Recognition of a RelE/ParE toxin by a nanobody

A surface that mixes hydrophobic and charged side chains poses a problem for any binder: it must cover the nonpolar groups without depriving the charges of water or a polar partner. The site studied here, on a type II toxin-antitoxin system RelE/ParE family toxin from a Chloroflexia bacterium, was of this kind. Its helices and an adjoining strand presented phenylalanines and aliphatic residues among arginines and glutamates.

Toxin sequence: MMSNIEFRVSPRAEQDLAAIRNYTRKTWGTGQEDAYALVIRNAFGRIQAFPEIGRRVSEQRPTVHELVLEYPTIVYQYAANTVTILRIVNPRRRRKH

Starting nanobody sequence: QVQLQESGGGLVQAGGSLRLSCTTSGLRLIRYTLSWFRQAPGEEREFVGAINWLLGTTDYADSVKGRFTISRDNAKNTFYLQMNSLKTEDTAVYYCAALGFLGGYRVEDVKYWGQGTQVTVSS

Predicted complex (target, then binder):
């Protein structure tokens, strides 16, 4: 059984992704939008293959993890053989260098 | 209720092109990977290609890479299979299908099937 984990994307994460895709397309064009989508797809695949790959957010929410990449951070829940993507957030940009 | 309906099949000469359409209803498409499978006489259904609706990313079987392209029209809840440089071995019934968001591409992973459309490639 290679994978039997149910994989879902929350309405808020859908909104997060739509906003990032729209900004990326308008700023850098469809080529960069497509490249970003592949980064996300790869990250989702890593989570599906190893659902505890992300660090736990807190002891109070033990099923919630985050996978921190350069662009983005993916917040997800893993419980009952189900991964739910909760948020897709870009790291805050510092105005230095 | 979920419905997937293919159209655009037909007879075409080898080297030719054909575009299939799959119109969907009853699905929140951004929660699925939409796909094409095909079945030649006497064979099992085989994966042809897929598009993750939310991400827009595509994947293709090796036998069709570079010849077939999947695209979509969000406004019409429709996705397409553009088949170029067709070969006689592409002759099959083509099915659109809905897979889980990041499900595998095996027949047993399919959640919903279309009815199928015949593509015949003559030499």
């Amino acid at each position: 059984m290679m994978s039997n984990i149910e994989f879902r994307v929350s309405p808020r994460a859908e909104q997060d992704l739509a906003a990032i895709r729209n900004y990326t397309r308008k700023t850098w064009g469809t080529g960069q939008e497509d490249a970003y989508a592949l980064v996300i797809r790869n990250a989702f695949g890593r989570i599906q293959a190893f659902p505890e790959i992300g660090r736990r957010v807190s002891e109070q929410r033990p099923t919630v993890h985050e996978l921190v990449l350069e662009y983005p951070t993916i917040v997800y829940q893993y419980a009952a053989n189900t991964v739910t993507i909760l948020r897709i957030v870009n790291p805050r940009r510092r105005r230095k260098h | 209720q979920v419905q997937l309906q293919e159209s655009g099949g037909g007879l075409v000469q080898a080297g030719g092109s054909l575009r299939l359409s799959c119109t969907t209803s009853g699905l929140r498409l951004i929660r699925y990977t939409l796909s094409w499978f095909r079945q030649a006489p006497g064979e099992e259904r085989e994966f042809v290609g897929a598009i993750n609706w939310l991400l827009g990313t595509t994947d293709y079987a090796d036998s069709v890479k570079g010849r077939f392209t999947i695209s979509r029209d969000n406004a019409k809840n429709t996705f397409y299979l553009q088949m170029n440089s067709l070969k006689t071995e592409d002759t099959a019934v083509y099915y659109c299908a809905a897979l889980g968001f990041l499900g595998g591409y095996r027949v047993e992973d399919v959640k919903y099937w279309g009815q199928g459309t015949q593509v015949t490639v003559s030499s």

All structures and outcomes were computed predictions of the interface, and none was tested by experiment. Residues are numbered sequentially along each chain, without an antibody scheme.

In the starting model, the nanobody's CDR1 loop met the toxin at Glu14, CDR2 lay against the helices, and CDR3 reached toxin Phe7 and Phe44. This design served as the first lead, and each nanobody mutant was made from and compared with the current lead.

1. Leu102→Gly removed a CDR3 side chain that rested against toxin Phe7, Arg41 and Phe44, at a position whose backbone hydrogen-bonded to Gln48. The predicted effect was strongly negative. No reliable binding geometry emerged, so new contacts could not be assigned. Glycine probably left the aromatic surface uncovered and made the loop more flexible.

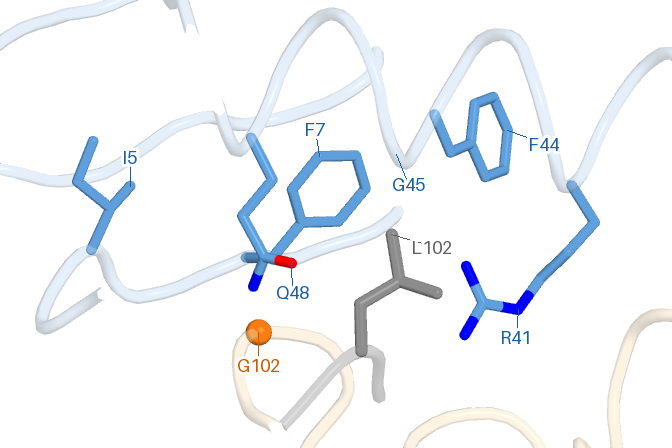
Leu102→Gly laid onto the lead's pose near toxin Phe7, Arg41, Phe44 and Gln48, with the old side chain gray, the new residue orange and the toxin's residues blue. In every panel, a dashed line is a polar contact in that particular model; the text follows the consensus of the predictions, so the two can differ.

2. Ile30→Met, Arg31→Asn, Gly56→Glu and Leu102→Phe altered all three loops. Ile30 had touched toxin Glu14 and Leu102 the patch around Phe7 and Phe44, while Arg31 and Gly56 had no steady partners. Predicted affinity was far lower, and the complex could not be modelled with confidence. A rigid ring may have fitted poorly at position 102, but its effect could not be separated from the others.

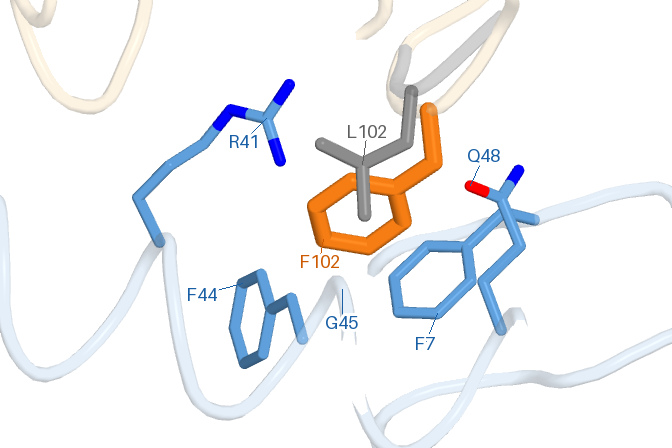
Leu102→Phe laid onto the lead's pose, with toxin Phe7, Arg41, Phe44 and Gln48.

3. Ile30→Met and Arg31→Ile were combined with Leu54→Lys and Leu55→Lys in CDR2. Leu54 had contacted toxin Val9 and Leu17, with a backbone hydrogen bond to Arg21, and Leu55 had lain against toxin Ile40, Arg41 and Phe44. The set was predicted to impair binding severely, and no dependable pose was found. Placing lysines on nonpolar surface near the toxin's arginines was a plausible cause.

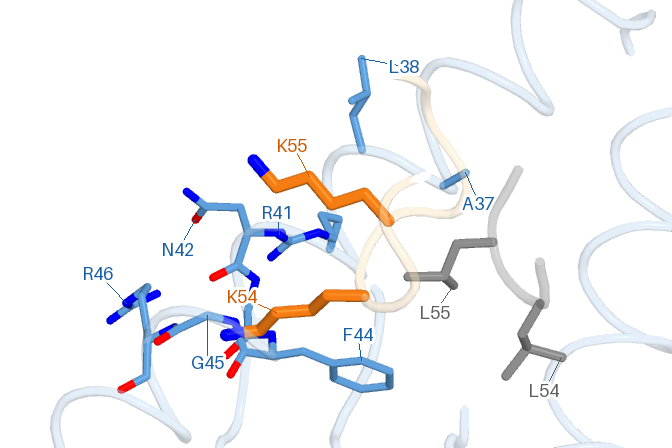
Leu55→Lys and Leu54→Lys overlaid on the lead's pose, with toxin Ala37, Arg41 and Phe44.

4. This mutant carried Ile30→Leu, Gly56→Leu, Phe101→Ile and Gly103→Ser. In CDR3, Phe101 had covered toxin Phe7, Val9 and Phe44, and Gly103 had grazed Gln48. The combination was predicted to be deleterious. Leu30 still met toxin Glu14 and Leu56 reached Arg21, but Ile101 kept only Phe7 and Ser103 had no steady partner. Nanobody Thr57 gained a hydrogen bond to toxin Arg41, while Leu102 lost its bond to Gln48. Reduced coverage at position 101 seemed the likeliest liability.

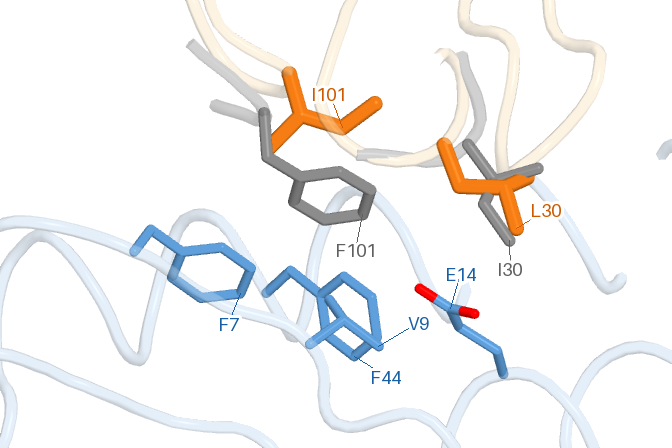
Phe101→Ile and Ile30→Leu with toxin Phe7, Val9, Glu14 and Phe44.

5. Leu99→Lys changed a CDR3 residue that made no persistent contact with the toxin. It was predicted to destabilize the complex greatly, and the nanobody could not be placed reliably. The contacts did not explain this result; the leucine may have supported the shape of the loop.

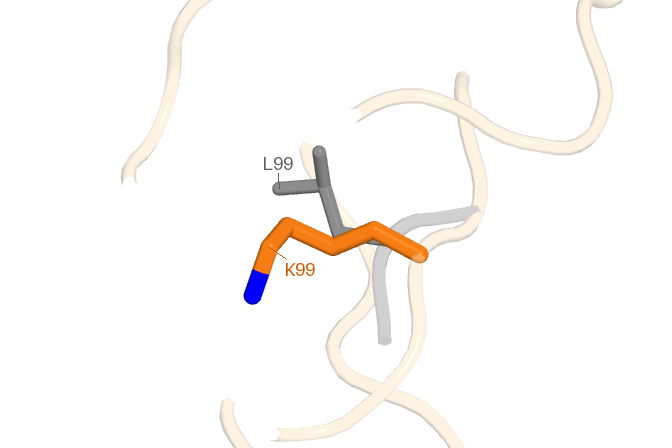
Leu99→Lys laid onto the lead's pose, with no toxin residue close enough to be drawn.

6. Gly56→Asp added a carboxylate at a CDR2 position that had lacked a steady partner. The mutation was predicted to be roughly neutral and was not kept. Asp56 only brushed toxin Arg21 and formed no salt bridge. Nanobody Thr57 gained a hydrogen bond to toxin Arg41 as Leu102 lost its own to Gln48, changes that may have offset each other.

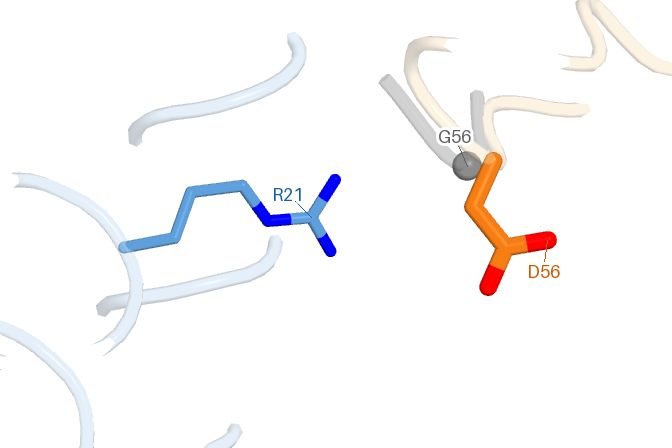
Gly56→Asp beside toxin Arg21.

7. Leu54→Lys, on its own, replaced the side chain lying against toxin Val9 and Leu17. Predicted affinity was much lower, with no trustworthy pose. This mutation was thus enough to do damage like that in mutant 3, probably because lysine is costly to desolvate and would sit near the like charge of toxin Arg21.

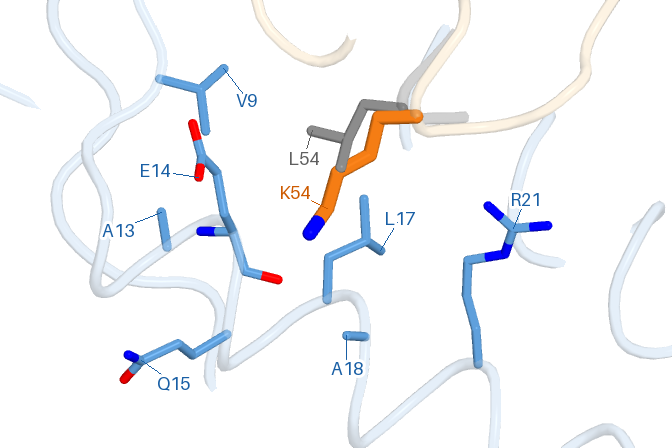
Leu54→Lys overlaid on the lead's pose, with toxin Val9, Glu14, Leu17 and Arg21.

8. Arg28→Tyr, Leu54→Tyr, Leu55→Arg and Gly103→Ala came together. Arg28 and Gly103 had only skimmed toxin Glu14 and Gln48, respectively, whereas the leucines had covered nonpolar surface including Leu17 and Ile40. The predicted effect was strongly negative, and the binding mode was uncertain. Extra bulk at position 54 and positive charge at 55, near toxin Arg41, were both suspects.

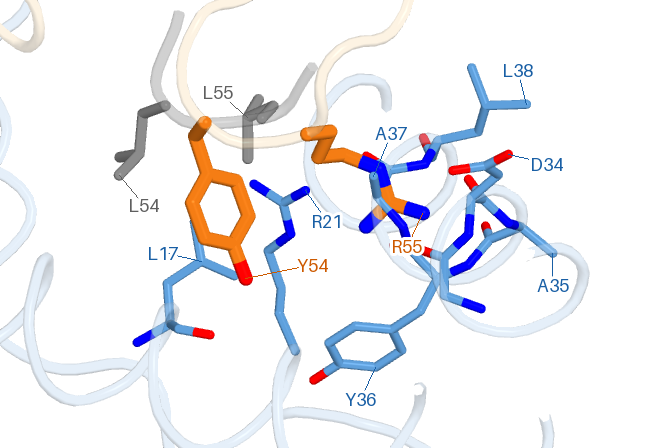
Leu55→Arg and Leu54→Tyr laid onto the lead's pose, with toxin Leu17, Arg21, Glu33 and Ala37.

9. Leu102→Met put an unbranched side chain where leucine had touched toxin Phe7, Arg41 and Phe44. It was predicted to improve binding, and this mutant became the current lead. Met102 gave up the Arg41 contact but retained both phenylalanines and the backbone bond to Gln48. Its flexibility and polarizable sulfur may have suited the aromatic rings better.

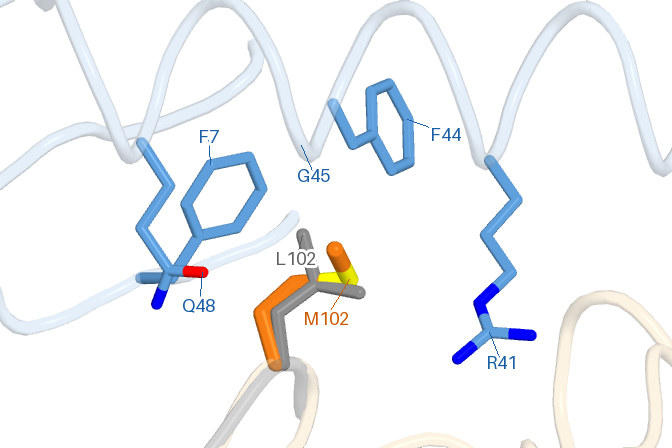
Leu102→Met with toxin Phe7, Arg41, Phe44 and Gln48.

10. Ile30→Tyr, Asp59→Phe and Phe101→His accompanied the reversion Met102→Leu. Ile30 had contacted toxin Glu14, Asp59 had grazed Arg41, and the two CDR3 residues had shared Phe7 and Phe44. The mutant was predicted to be highly deleterious and gave no credible pose. Because leucine at 102 had supported a complex before, the other mutations probably contributed, perhaps chiefly the polar histidine on a hydrophobic patch.

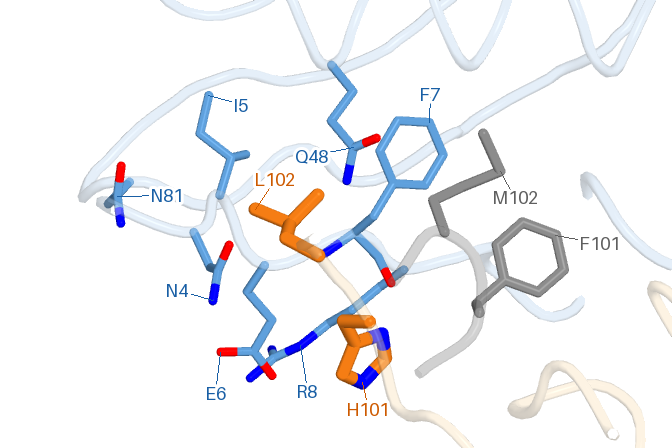
Met102→Leu and Phe101→His overlaid on the lead's pose, with toxin Glu6, Phe7 and Gln48.

11. Arg28→Thr was joined by Gly56→Leu, Thr57→Trp and Thr58→Glu. In the current lead, Arg28 formed a salt bridge with toxin Glu14 and Gly56 had no steady partner; Thr57 touched toxin Ala37, Leu38 and Arg41, and Thr58 just reached Arg41. The set was predicted to stabilize the complex, and all four mutations were carried forward. Leu56 now spanned toxin Arg21, Glu33 and Ala37, and Trp57 leaned on Arg41, while Glu58 made no lasting contact. Thr28 scarcely reached toxin Glu14, but nanobody Arg31 took over the salt bridge and also met toxin Pro11. The backbone of nanobody Trp53 gained a hydrogen bond to toxin Arg21, and Leu54 lost toxin Val9. Broader coverage of the helices probably helped, although this mutant isolated no single cause.

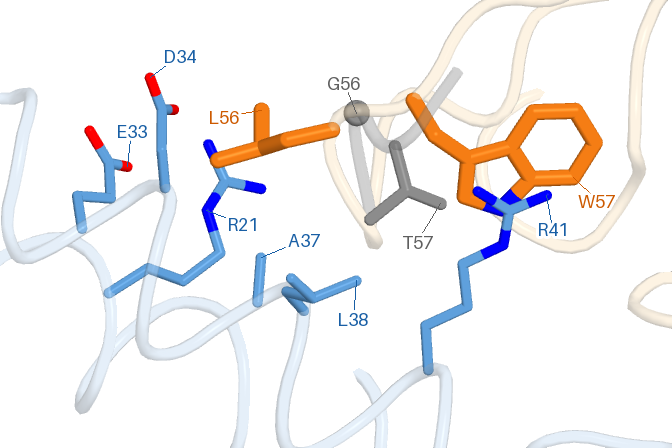
Thr57→Trp and Gly56→Leu with toxin Arg21, Glu33, Ala37 and Arg41.

12. The next mutant combined Arg31→Tyr, Trp53→Arg, Phe101→Ile and Tyr105→Trp. Arg31 had engaged toxin Pro11 and Glu14, Trp53 toxin Arg21, and Phe101 toxin Phe7, Val9 and Phe44; Tyr105 had no steady contact. Predicted affinity was far lower, and no pose could be trusted. Removal of the salt bridge and the phenyl ring offered a likely explanation, consistent with mutant 4, which also carried Ile101.

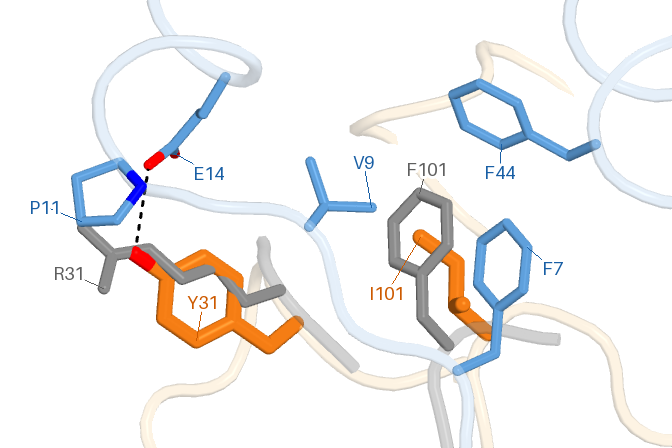
Phe101→Ile and Arg31→Tyr with toxin Phe7, Val9, Pro11, Glu14 and Phe44.

13. Leu56→Gly removed the side chain spanning toxin Arg21, Glu33 and Ala37. The reversion was predicted to impair binding greatly. Glycine made only glancing contact with Arg21, while nanobody Arg31 lost toxin Pro11 and Trp53 lost its hydrogen bond. Leu56 therefore mattered in this background, probably by covering the hydrocarbon portions of the charged side chains and steadying neighboring contacts, although it had not rescued mutant 4.

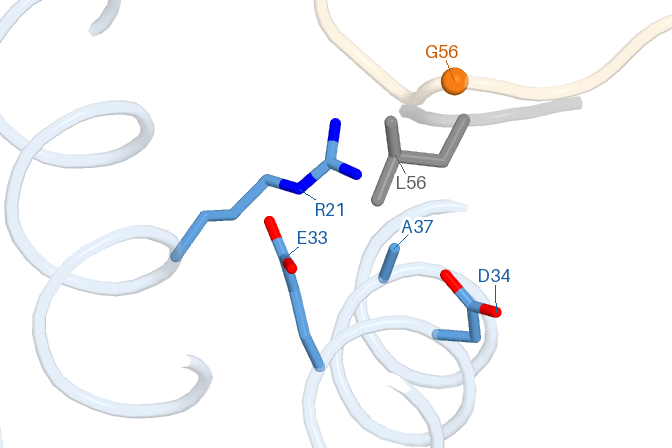
Leu56→Gly with toxin Arg21, Glu33, Asp34 and Ala37.

14. Trp53→Arg changed a CDR2 residue whose backbone hydrogen-bonded to toxin Arg21. Predicted affinity was about the same, and the current lead was retained. Arg53 lost the bond and only skirted Arg21. Neither that bond nor the indole appeared essential, suggesting that the penalty in mutant 12 arose mainly from its other mutations.

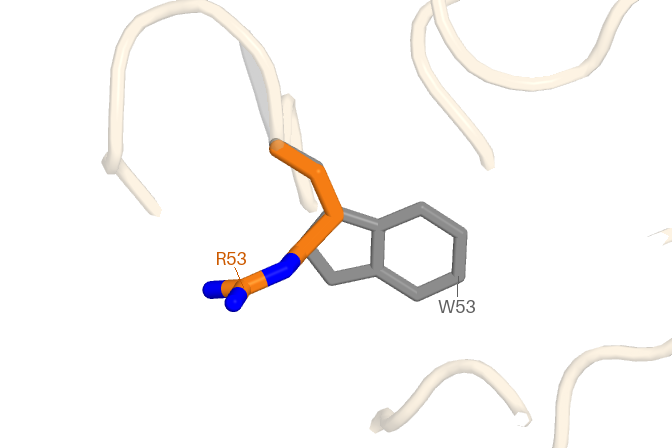
Trp53→Arg, with no toxin residue close enough to be drawn.

15. Ile30→Thr, Leu54→Phe, Leu55→Met and Leu56→Phe were introduced together. Ile30 had touched toxin Glu14, and the three leucines had covered a stretch including toxin Leu17, Arg21, Ala37, Ile40 and Phe44. The predicted effect was severely negative, with no well-defined complex. Since the CDR2 replacements were all hydrophobic, a mismatch of size or shape was a reasonable inference.

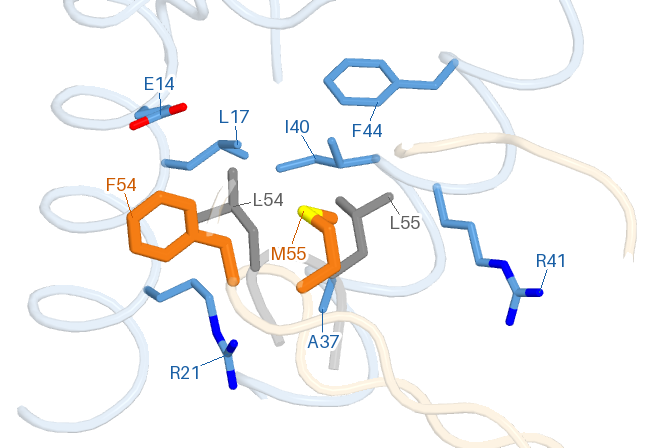
Leu55→Met and Leu54→Phe with toxin Leu17, Arg21, Ile40, Arg41 and Phe44.

16. Leu54→Phe alone enlarged the residue that contacted toxin Glu14 and Leu17 and bonded through its backbone to Arg21. It was predicted to be strongly deleterious, again without a reliable pose. Taken with the lysine and tyrosine mutants, this suggested a snug nonpolar site that accommodated neither a charge nor an aromatic ring.

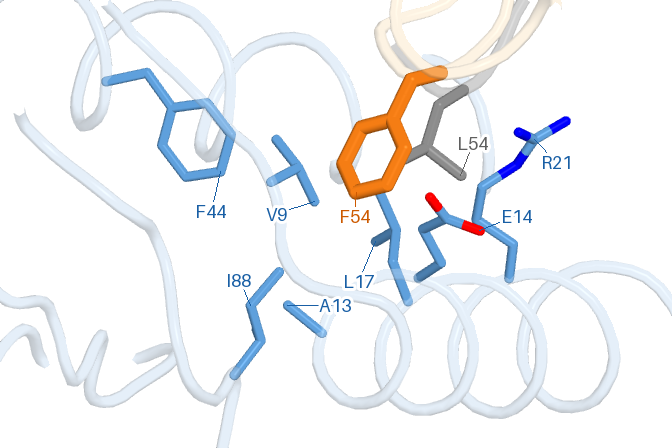
Leu54→Phe with toxin Val9, Glu14, Leu17, Arg21 and Phe44.

17. Ile30→Asn placed an amide in CDR1 where a hydrocarbon had rested against toxin Glu14. The mutation was predicted to be beneficial and was kept. Asn30 preserved the contact and added a hydrogen bond to Glu14, while nanobody Trp53 settled against toxin Arg21. A hydrogen-bond donor was probably a better neighbor for the carboxylate than isoleucine had been.

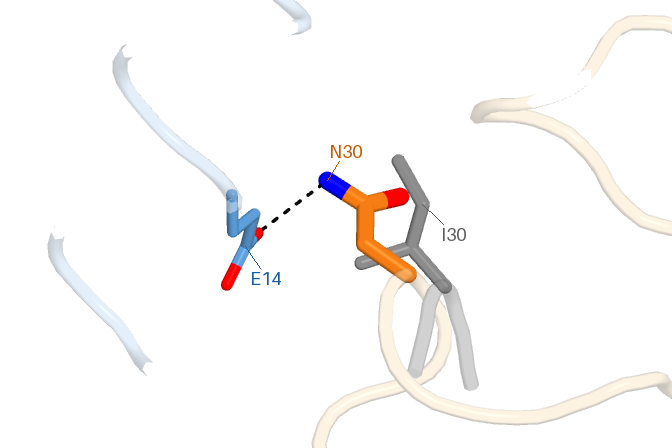
Ile30→Asn beside toxin Glu14.

Mutant 17 was the best design overall, with a confidently modelled interface and far higher predicted affinity than the start. It carried Arg28→Thr, Ile30→Asn, Gly56→Leu, Thr57→Trp, Thr58→Glu and Leu102→Met. Its model also showed a salt bridge between nanobody Lys111 and toxin Glu6.

Final nanobody sequence: QVQLQESGGGLVQAGGSLRLSCTTSGLTLNRYTLSWFRQAPGEEREFVGAINWLLLWEDYADSVKGRFTISRDNAKNTFYLQMNSLKTEDTAVYYCAALGFMGGYRVEDVKYWGQGTQVTVSS

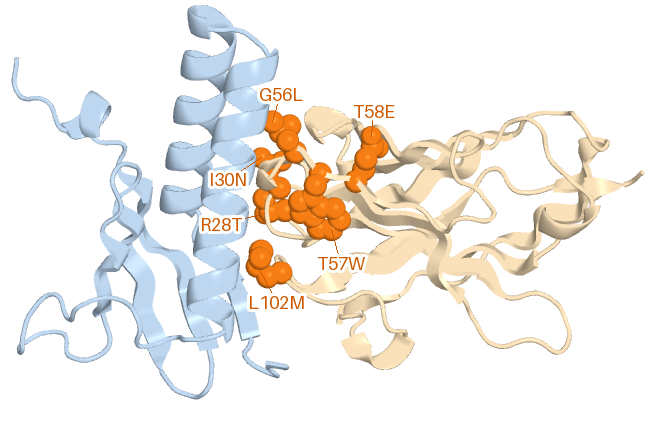
The final complex, with the toxin pale blue, the nanobody pale orange and the side chains that differ from the start as orange spheres.

The predictions favored a closely fitted hydrophobic center with polar partners at its edge. In CDR2, this meant leucines at positions 54, 55 and 56 against the toxin's helices, with direct evidence from single mutations at 54 and 56. In CDR3, it meant a phenyl ring at 101 and a flexible methionine at 102 over toxin Phe7 and Phe44. Toxin Glu14 was best served by a hydrogen-bond donor at nanobody position 30 and apparently a positive charge at 31, although positions 31, 55 and 101 were varied only in combinations. The predictions disfavored charge or aromatic bulk at 54, glycine in place of the contacting side chains at 56 or 102, and lysine at 99, even though that position had no steady contact with the toxin.